The surface that this nanobody covers on its target, a DUF3850 domain-containing protein from Cytophagales, consists of β-strands bearing threonine, valine, leucine and tryptophan side chains, together with a proline-rich loop near the C-terminus. All structures and shifts in binding described here come from computation, not from experiment. Residues are numbered sequentially along each chain rather than by an antibody scheme.

Target sequence: MTYQYTAPHASVVLPTPSTHELKVWPACFAAVETGAKPFDVRENDRHFSVGDVLLMREYEPESEQYSGRTTTRWISYILNGGAFGVAAGWCILGFSELPPLPPGINDTRLW

Starting nanobody: QVQLVESGGGMVQPGGSLRLSCAASGFTFDIYVDSWVRRAPGKGPEWVSTIRQSGSPTYYADSVKGRFTISRDNAKNTLYLQMNSLKPEDTALYYCARFALDISSLSSSFHWGQGTQVTVSS

Structure prediction before any mutation:
Amino acid sequence: MTYQYTAPHASVVLPTPSTHELKVWPACFAAVETGAKPFDVRENDRHFSVGDVLLMREYEPESEQYSGRTTTRWISYILNGGAFGVAAGWCILGFSELPPLPPGINDTRLW
Amino acid sequence: QVQLVESGGGMVQPGGSLRLSCAASGFTFDIYVDSWVRRAPGKGPEWVSTIRQSGSPTYYADSVKGRFTISRDNAKNTLYLQMNSLKPEDTALYYCARFALDISSLSSSFHWGQGTQVTVSS
Repeated sequence: MTYQYTAPHASVVLPTPSTHELKVWPACFAAVETGAKPFDVRENDRHFSVGDVLLMREYEPESEQYSGRTTTRWISYILNGGAFGVAAGWCILGFSELPPLPPGINDTRLW
Repeated sequence: QVQLVESGGGMVQPGGSLRLSCAASGFTFDIYVDSWVRRAPGKGPEWVSTIRQSGSPTYYADSVKGRFTISRDNAKNTLYLQMNSLKPEDTALYYCARFALDISSLSSSFHWGQGTQVTVSS
């Protein structure tokens, strides 16, 4: 038996978190791709939030060029600076290779 | 208008197989990351599998590894979930979900379909 129906909100675009574009040097980019580097240490010069998107763009500083390679991660944890040897004004962004569950999936009125 | 439509669900005996499809239309984004998520009776949503637009890497929940295979046909704008060696605990409403990102505007959004029911019982 195939269960089909048109959900009232099947194509609704729900509010999404912010996307942050990051330059990532080639060695770090490779380590992110393999999963060896599931974090980023960065000056907290933006409003990072858990669930925000990181668009990482591979950038070669010597040639001052982007390679064209990109990868996407989702912030899963933030350690703000001022403790644990992390300087004030800096942060550690923990991130995941998997998107979060879609917003509203638990709201039966949307399904 | 964007749309995701799941199909291919049904009733099957334990040990059986089904292939789910998710047809995508109306998307004009640069990057897609697609997932299958399921909701069993009386339980919250459970992530099942994820695939990037290029077709790799693929990711699976431990409960389905070795039995389920996610794939994409970009020419048909269609996501698939091949489900083998089905168990009663796989009974659920299966949704496809899409994360979409437009690089130039840095705009992202999540989308999901209405779901397709899979029932595994003797």

Each round modifies the running best, initially the starting nanobody, and is compared with it.

In round 1, binding to the target under Tyr59Lys is predicted to be preserved. The CDR2 tyrosine hydrogen-bonds to target Glu97 and lies against both that residue and target Leu98. Lysine forms a salt bridge with the glutamate and still touches the leucine, so a charged tip on a long aliphatic stem appears able to stand in for the phenol. The change is not carried forward.

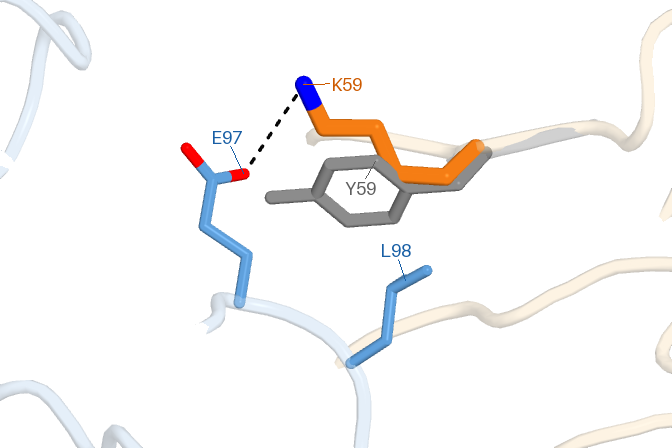
Tyr59Lys beside target Glu97 and Leu98, with the old side chain in gray, the new one in orange and target residues in blue. The close-ups each come from a single predicted structure, whose polar contacts are dashed; the text goes by what most predictions agree on, which may be fewer bonds.

Round 2 tests Arg52Tyr with Leu101His on the target: probable impairment, and a large one. In the running best, Arg52 of CDR2 hydrogen-bonds to the backbone of target Thr72, and Leu101 of CDR3 rests on target Thr19. The variant cannot be placed reliably, so there are no new contacts to explain the result or to separate the two changes. Neither is retained.

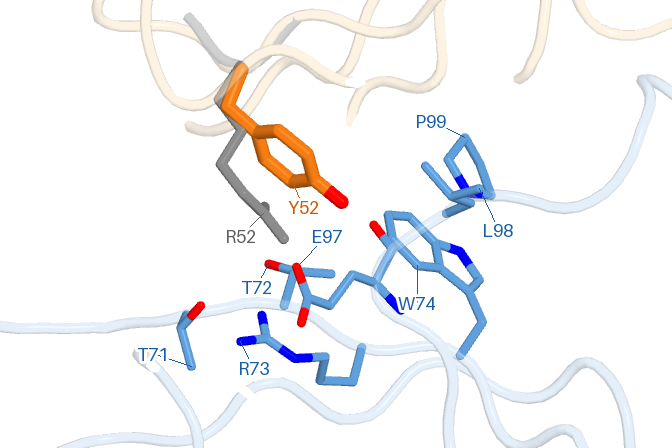
Arg52Tyr, laid onto the earlier design's pose, near target Thr72, Arg73, Trp74 and Glu97.

If the binder is changed by Ala97Tyr and Ser108His, as in round 3, it is expected to bind the target more strongly. Both positions lie in CDR3. Alanine reaches only target Pro102, whereas tyrosine also covers target Leu101 and hydrogen-bonds to the backbone of target Pro100. Serine merely grazes target Pro17, Thr19 and Val53; histidine sits against the proline and valine and hydrogen-bonds to the threonine and the proline backbone. The larger side chains plausibly fill unused space, outweighing contacts lost by binder Val37 and Phe110, although neither can be credited alone. This variant becomes the running best.

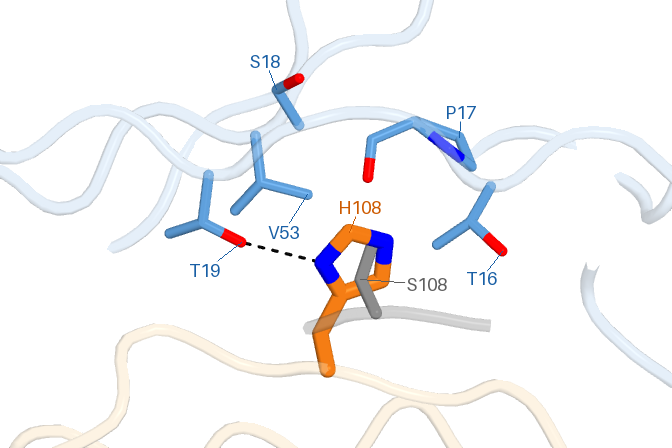
Ser108His with target Pro17, Ser18, Thr19 and Val53.

In round 4, Ile31Leu with Arg52Gly makes for a worse predicted binder. Position 31 in CDR1 is peripheral with either side chain. Arg52, despite lying near the like charge of target Arg73, now hydrogen-bonds to the backbones of target Thr72 and Glu97, while glycine holds no lasting contact. Loss of those bonds is the likelier cause, and both changes are dropped.

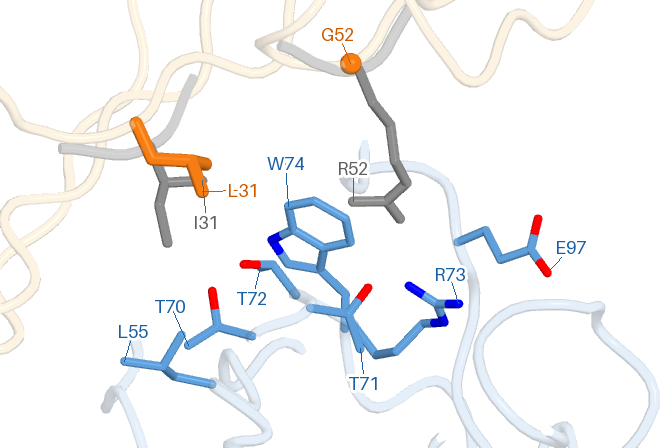
Arg52Gly and Ile31Leu with target Leu55, Thr72, Arg73 and Glu97.

The round 5 variant, Val33Leu with Tyr97Ile, is compared with the running best, and its computed binding is judged equivalent. Either residue at CDR1 position 33 meets target Trp74 and Pro99. Isoleucine at 97 keeps contact with target Pro102 but gives up target Leu101 and the bond to the Pro100 backbone, while binder Phe110 moves from target Pro100 to Pro102. The tyrosine's hydrogen bond may therefore be dispensable, unless the leucine compensates for it. The binder keeps Val33 and Tyr97.

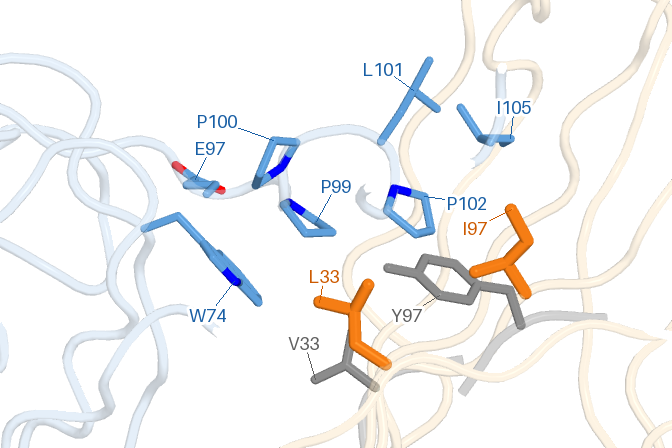
Tyr97Ile and Val33Leu with target Trp74 and the segment from Pro99 to Pro102.

In round 6, binding under Tyr59Val and Leu101Ile is predicted to be severely impaired. Beforehand, binder Tyr59 engages target Glu97 and Leu98, and binder Leu101 leans on target Leu55. Valine cannot supply the tyrosine's hydrogen bond, and both replacements branch close to the backbone, which could restrict their fit. With no dependable model of the complex, these explanations remain conjecture. The running best stands.

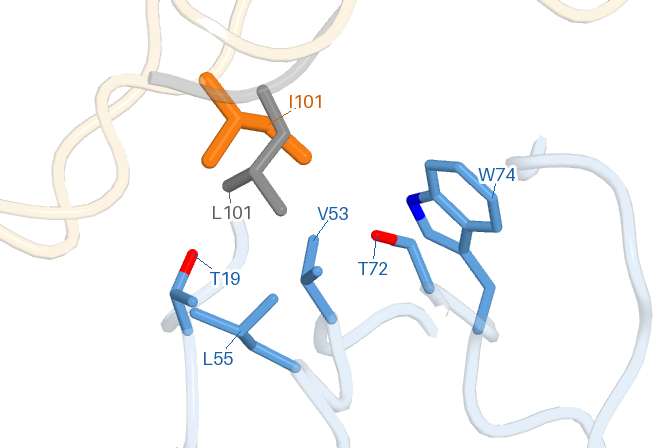
Binder Leu101Ile with target Thr19, Val53, Leu55 and Trp74.

Round 7 tries Tyr59Arg with Phe110Ala on the target: probable impairment. Arginine still touches target Leu98 but exchanges the bond to Glu97 for bonds to the target backbone at Leu98 and Pro99. In CDR3, Phe110 lies against target Tyr3 and Pro100, whereas alanine associates with target Val12 and Leu14. The nanobody shifts as a whole, its Trp47 leaving target Leu98 and its Tyr97 losing the bond to target Pro100. The phenyl ring may help to seat the binder, but its role is not isolated. Both changes are set aside.

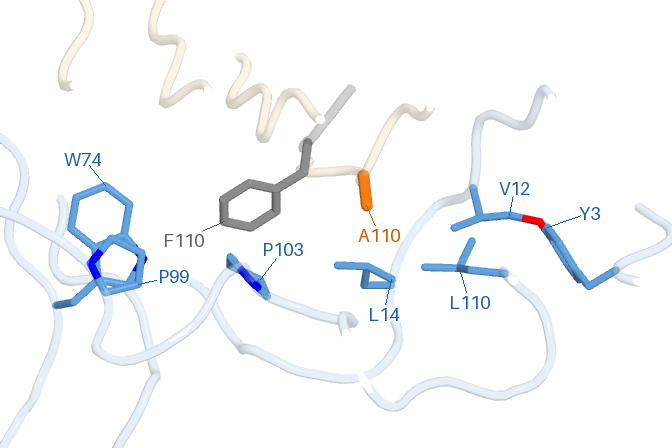
Phe110Ala with target Tyr3, Val12, Leu14 and Trp74.

If the binder is changed by Arg52Tyr alone, as in round 8, it is expected to bind more strongly. Tyrosine keeps the hydrogen bonds to the backbones of target Thr72 and Glu97 and also bonds to target Arg73, though binder His108 loses its bond to the target Pro17 backbone. The gain probably comes from replacing a repulsive positive charge with a neutral polar partner. This points to Leu101His as the liability in round 2, with the caveat that the background there differs. Tyr52 joins the running best.

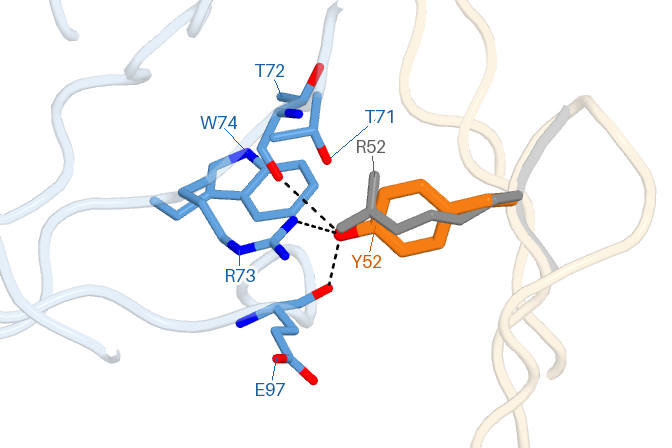
Arg52Tyr with target Thr72, Arg73 and Glu97.

The round 9 variant carries Ser109Arg and His111Val, and its modelled binding is judged equivalent to that of the running best. These CDR3 positions only brush target Tyr3 and Thr6, respectively. Arginine finds no stable partner and valine remains marginal, consistent with side chains that contribute little to the interface. A new contact between binder Arg39 and target Trp111 brings no evident benefit, and the variant is not kept.

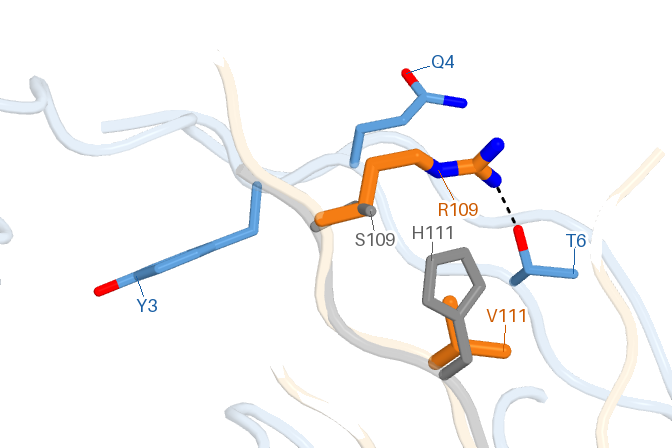
Ser109Arg and His111Val with target Tyr3, Gln4 and Thr6.

In round 10, predicted binding under Phe99Ile and His108Leu is greatly impaired. Phe99 of CDR3 spans target Val53, Thr72 and Trp74 on the strands; isoleucine retains only the tryptophan among these and picks up target Pro99. Leucine at 108 still meets target Pro17 and Val53 but cannot hydrogen-bond to Thr19. Binder Tyr52 also loses its bond to target Arg73, and binder Thr50 and Leu106 lose packing. Poorer coverage of the strands and the missing polar contacts could each contribute. Neither change is retained.

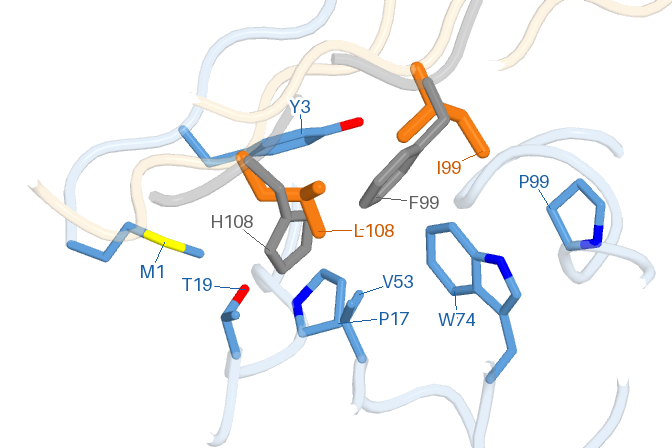
His108Leu and Phe99Ile with target Pro17, Thr19, Val53, Trp74 and Pro99.

Round 11 pairs Tyr59Asn with Phe99Leu: probable impairment, by a wide margin. Both changes remove an aromatic ring, the first from target Glu97 and Leu98 and the second from target Val53, Thr72 and Trp74. The smaller side chains may fail to span these patches, but the variant has no trustworthy placement from which to confirm this. The running best is unchanged.

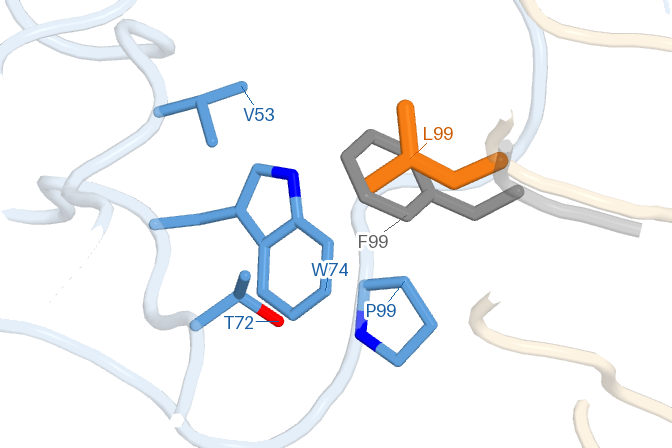
Phe99Leu with target Val53, Thr72, Trp74 and Pro99.

If the binder is changed by His108Pro, as in round 12, it is expected to bind about as strongly. Proline preserves the packing against target Pro17 and Val53 without the hydrogen bond to target Thr19. That bond thus seems unnecessary, which makes Phe99Ile the more likely source of the loss in round 10, although leucine at 108 need not behave like proline. The binder keeps His108.

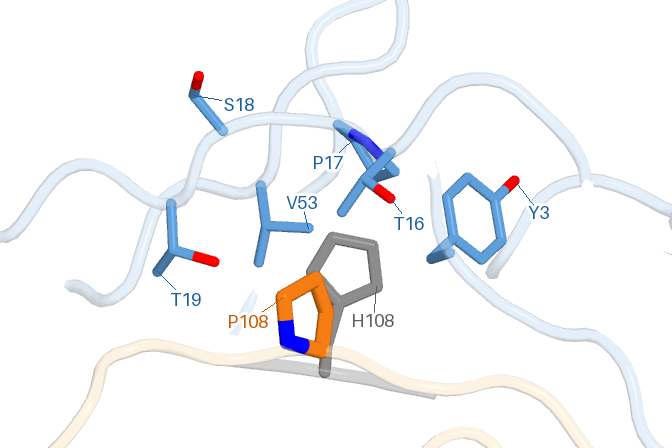
His108Pro with target Pro17, Thr19 and Val53.

In round 13, His108Asn with Phe110Val makes for an essentially unchanged binder in the prediction. Asparagine hydrogen-bonds to target Thr19 and the Pro17 backbone while staying against Val53. Valine holds on to target Tyr3 and trades Pro100 for Pro103. Both positions apparently accept a smaller residue that stays in touch with the same region. The variant is not adopted.

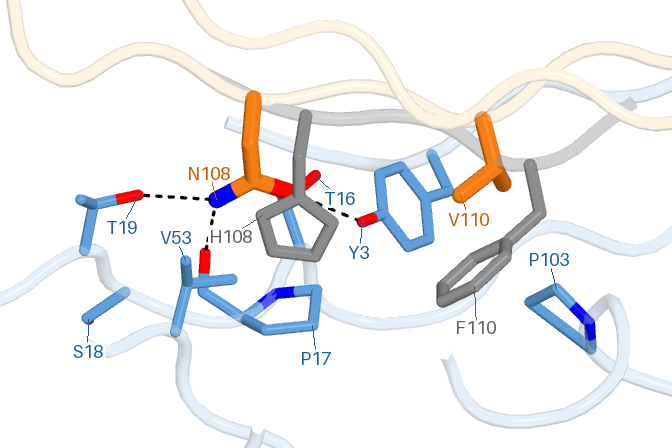
His108Asn and Phe110Val with target Tyr3, Pro17, Thr19, Val53 and Pro103.

The round 14 variant, Tyr59Glu with Ser109Gly, is set against the running best, and its computed binding is judged far worse. Glutamate still touches target Leu98, but it puts a negative charge beside target Glu97, where tyrosine offers a hydrogen bond. Repulsion is the natural inference, given that lysine is tolerated here in round 1. Glycine at 109 forfeits only a glancing contact with target Tyr3, though it could also loosen CDR3. Both changes are discarded.

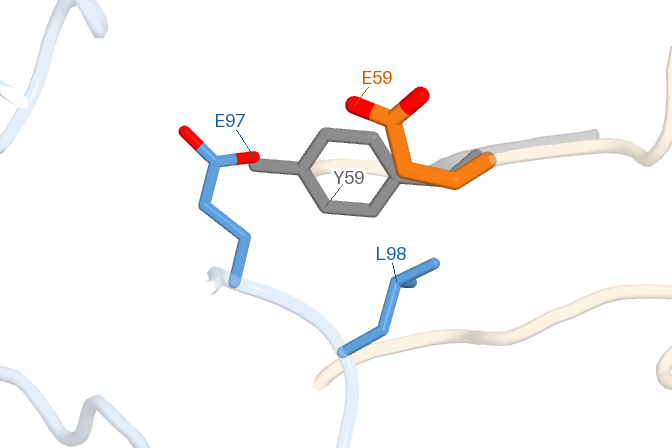
Tyr59Glu with target Glu97 and Leu98.

In round 15, binding under Tyr97Ala and His108Gly is predicted to be strongly impaired. Tyr97 lies along target Pro99 and Pro102 and bonds to the Pro100 backbone, whereas alanine scarcely reaches Pro102. Glycine replaces the histidine's contacts at target Pro17, Thr19 and Val53 with a backbone hydrogen bond to target Thr16. The binder shifts, and its Tyr52, Phe99 and Leu106 lose interactions with the strands. Together with round 3, this suggests that bulk at one or both positions steadies the wider interface. The running best stands.

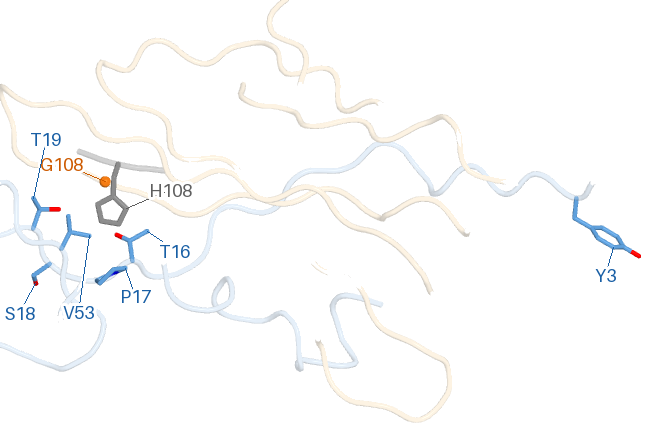
His108Gly with target Thr16, Pro17, Thr19 and Val53.

Round 16 tests Ser109Glu with Phe110Tyr on the target: probable improvement. Tyrosine retains the ring contacts with target Tyr3 and Pro100 and adds a hydrogen bond to target Trp74. Glutamate at 109, replacing a serine that only skims the target, makes no persistent contact, so the new hydroxyl is the more plausible cause, though it is not tested alone. The gain comes despite some lost packing by binder Val33 and Pro45 and the loss of the bond from binder Tyr59 to target Glu97. Both changes are carried forward.

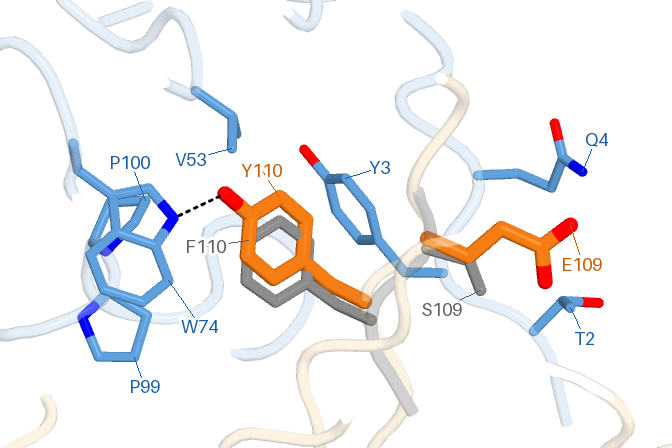
Phe110Tyr and Ser109Glu with target Tyr3, Trp74 and Pro100.

The round 16 variant is the best of the series and is predicted to bind far better than the start, with a confidently modelled interface. It differs from the start by Arg52Tyr, Ala97Tyr, Ser108His, Ser109Glu and Phe110Tyr.

Final nanobody: QVQLVESGGGMVQPGGSLRLSCAASGFTFDIYVDSWVRRAPGKGPEWVSTIYQSGSPTYYADSVKGRFTISRDNAKNTLYLQMNSLKPEDTALYYCYRFALDISSLSHEYHWGQGTQVTVSS

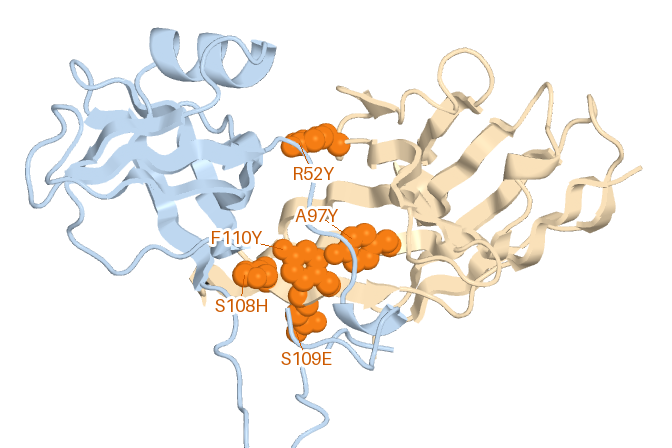
The final complex, with the target in pale blue, the binder in pale orange and side chains that differ from the start as orange spheres.

For this target, the predictions favor aromatic side chains that cover the strands and the proline-rich loop, with neutral polar groups where a hydrogen-bond partner is within reach. On the strands, binder Phe99 spans target Val53, Thr72 and Trp74, while binder Leu101, Ile103 and Leu106 cover target Thr19 and Leu55. Along the loop, binder Val37, Trp47, Thr50 and Trp112 provide packing, and position 97 suits a substantial side chain, either tyrosine or possibly isoleucine. Tyrosine is favored at binder position 52, next to target Arg73, and probably at 110, next to target Trp74. Binder position 108 accepts histidine, proline or apparently asparagine, position 59 accepts tyrosine or lysine, and positions 109 and 111 appear to matter little.

The predictions argue against placing like charges beside target Arg73 or Glu97, and against cutting binder positions 52, 97, 108 or 110 down to glycine or alanine. They also disfavor short side chains at binder position 59, aliphatic replacements for Phe99, and histidine or isoleucine in place of binder Leu101. Most of these cautions rest on paired changes, so they apply more firmly to the combinations tried than to any single residue.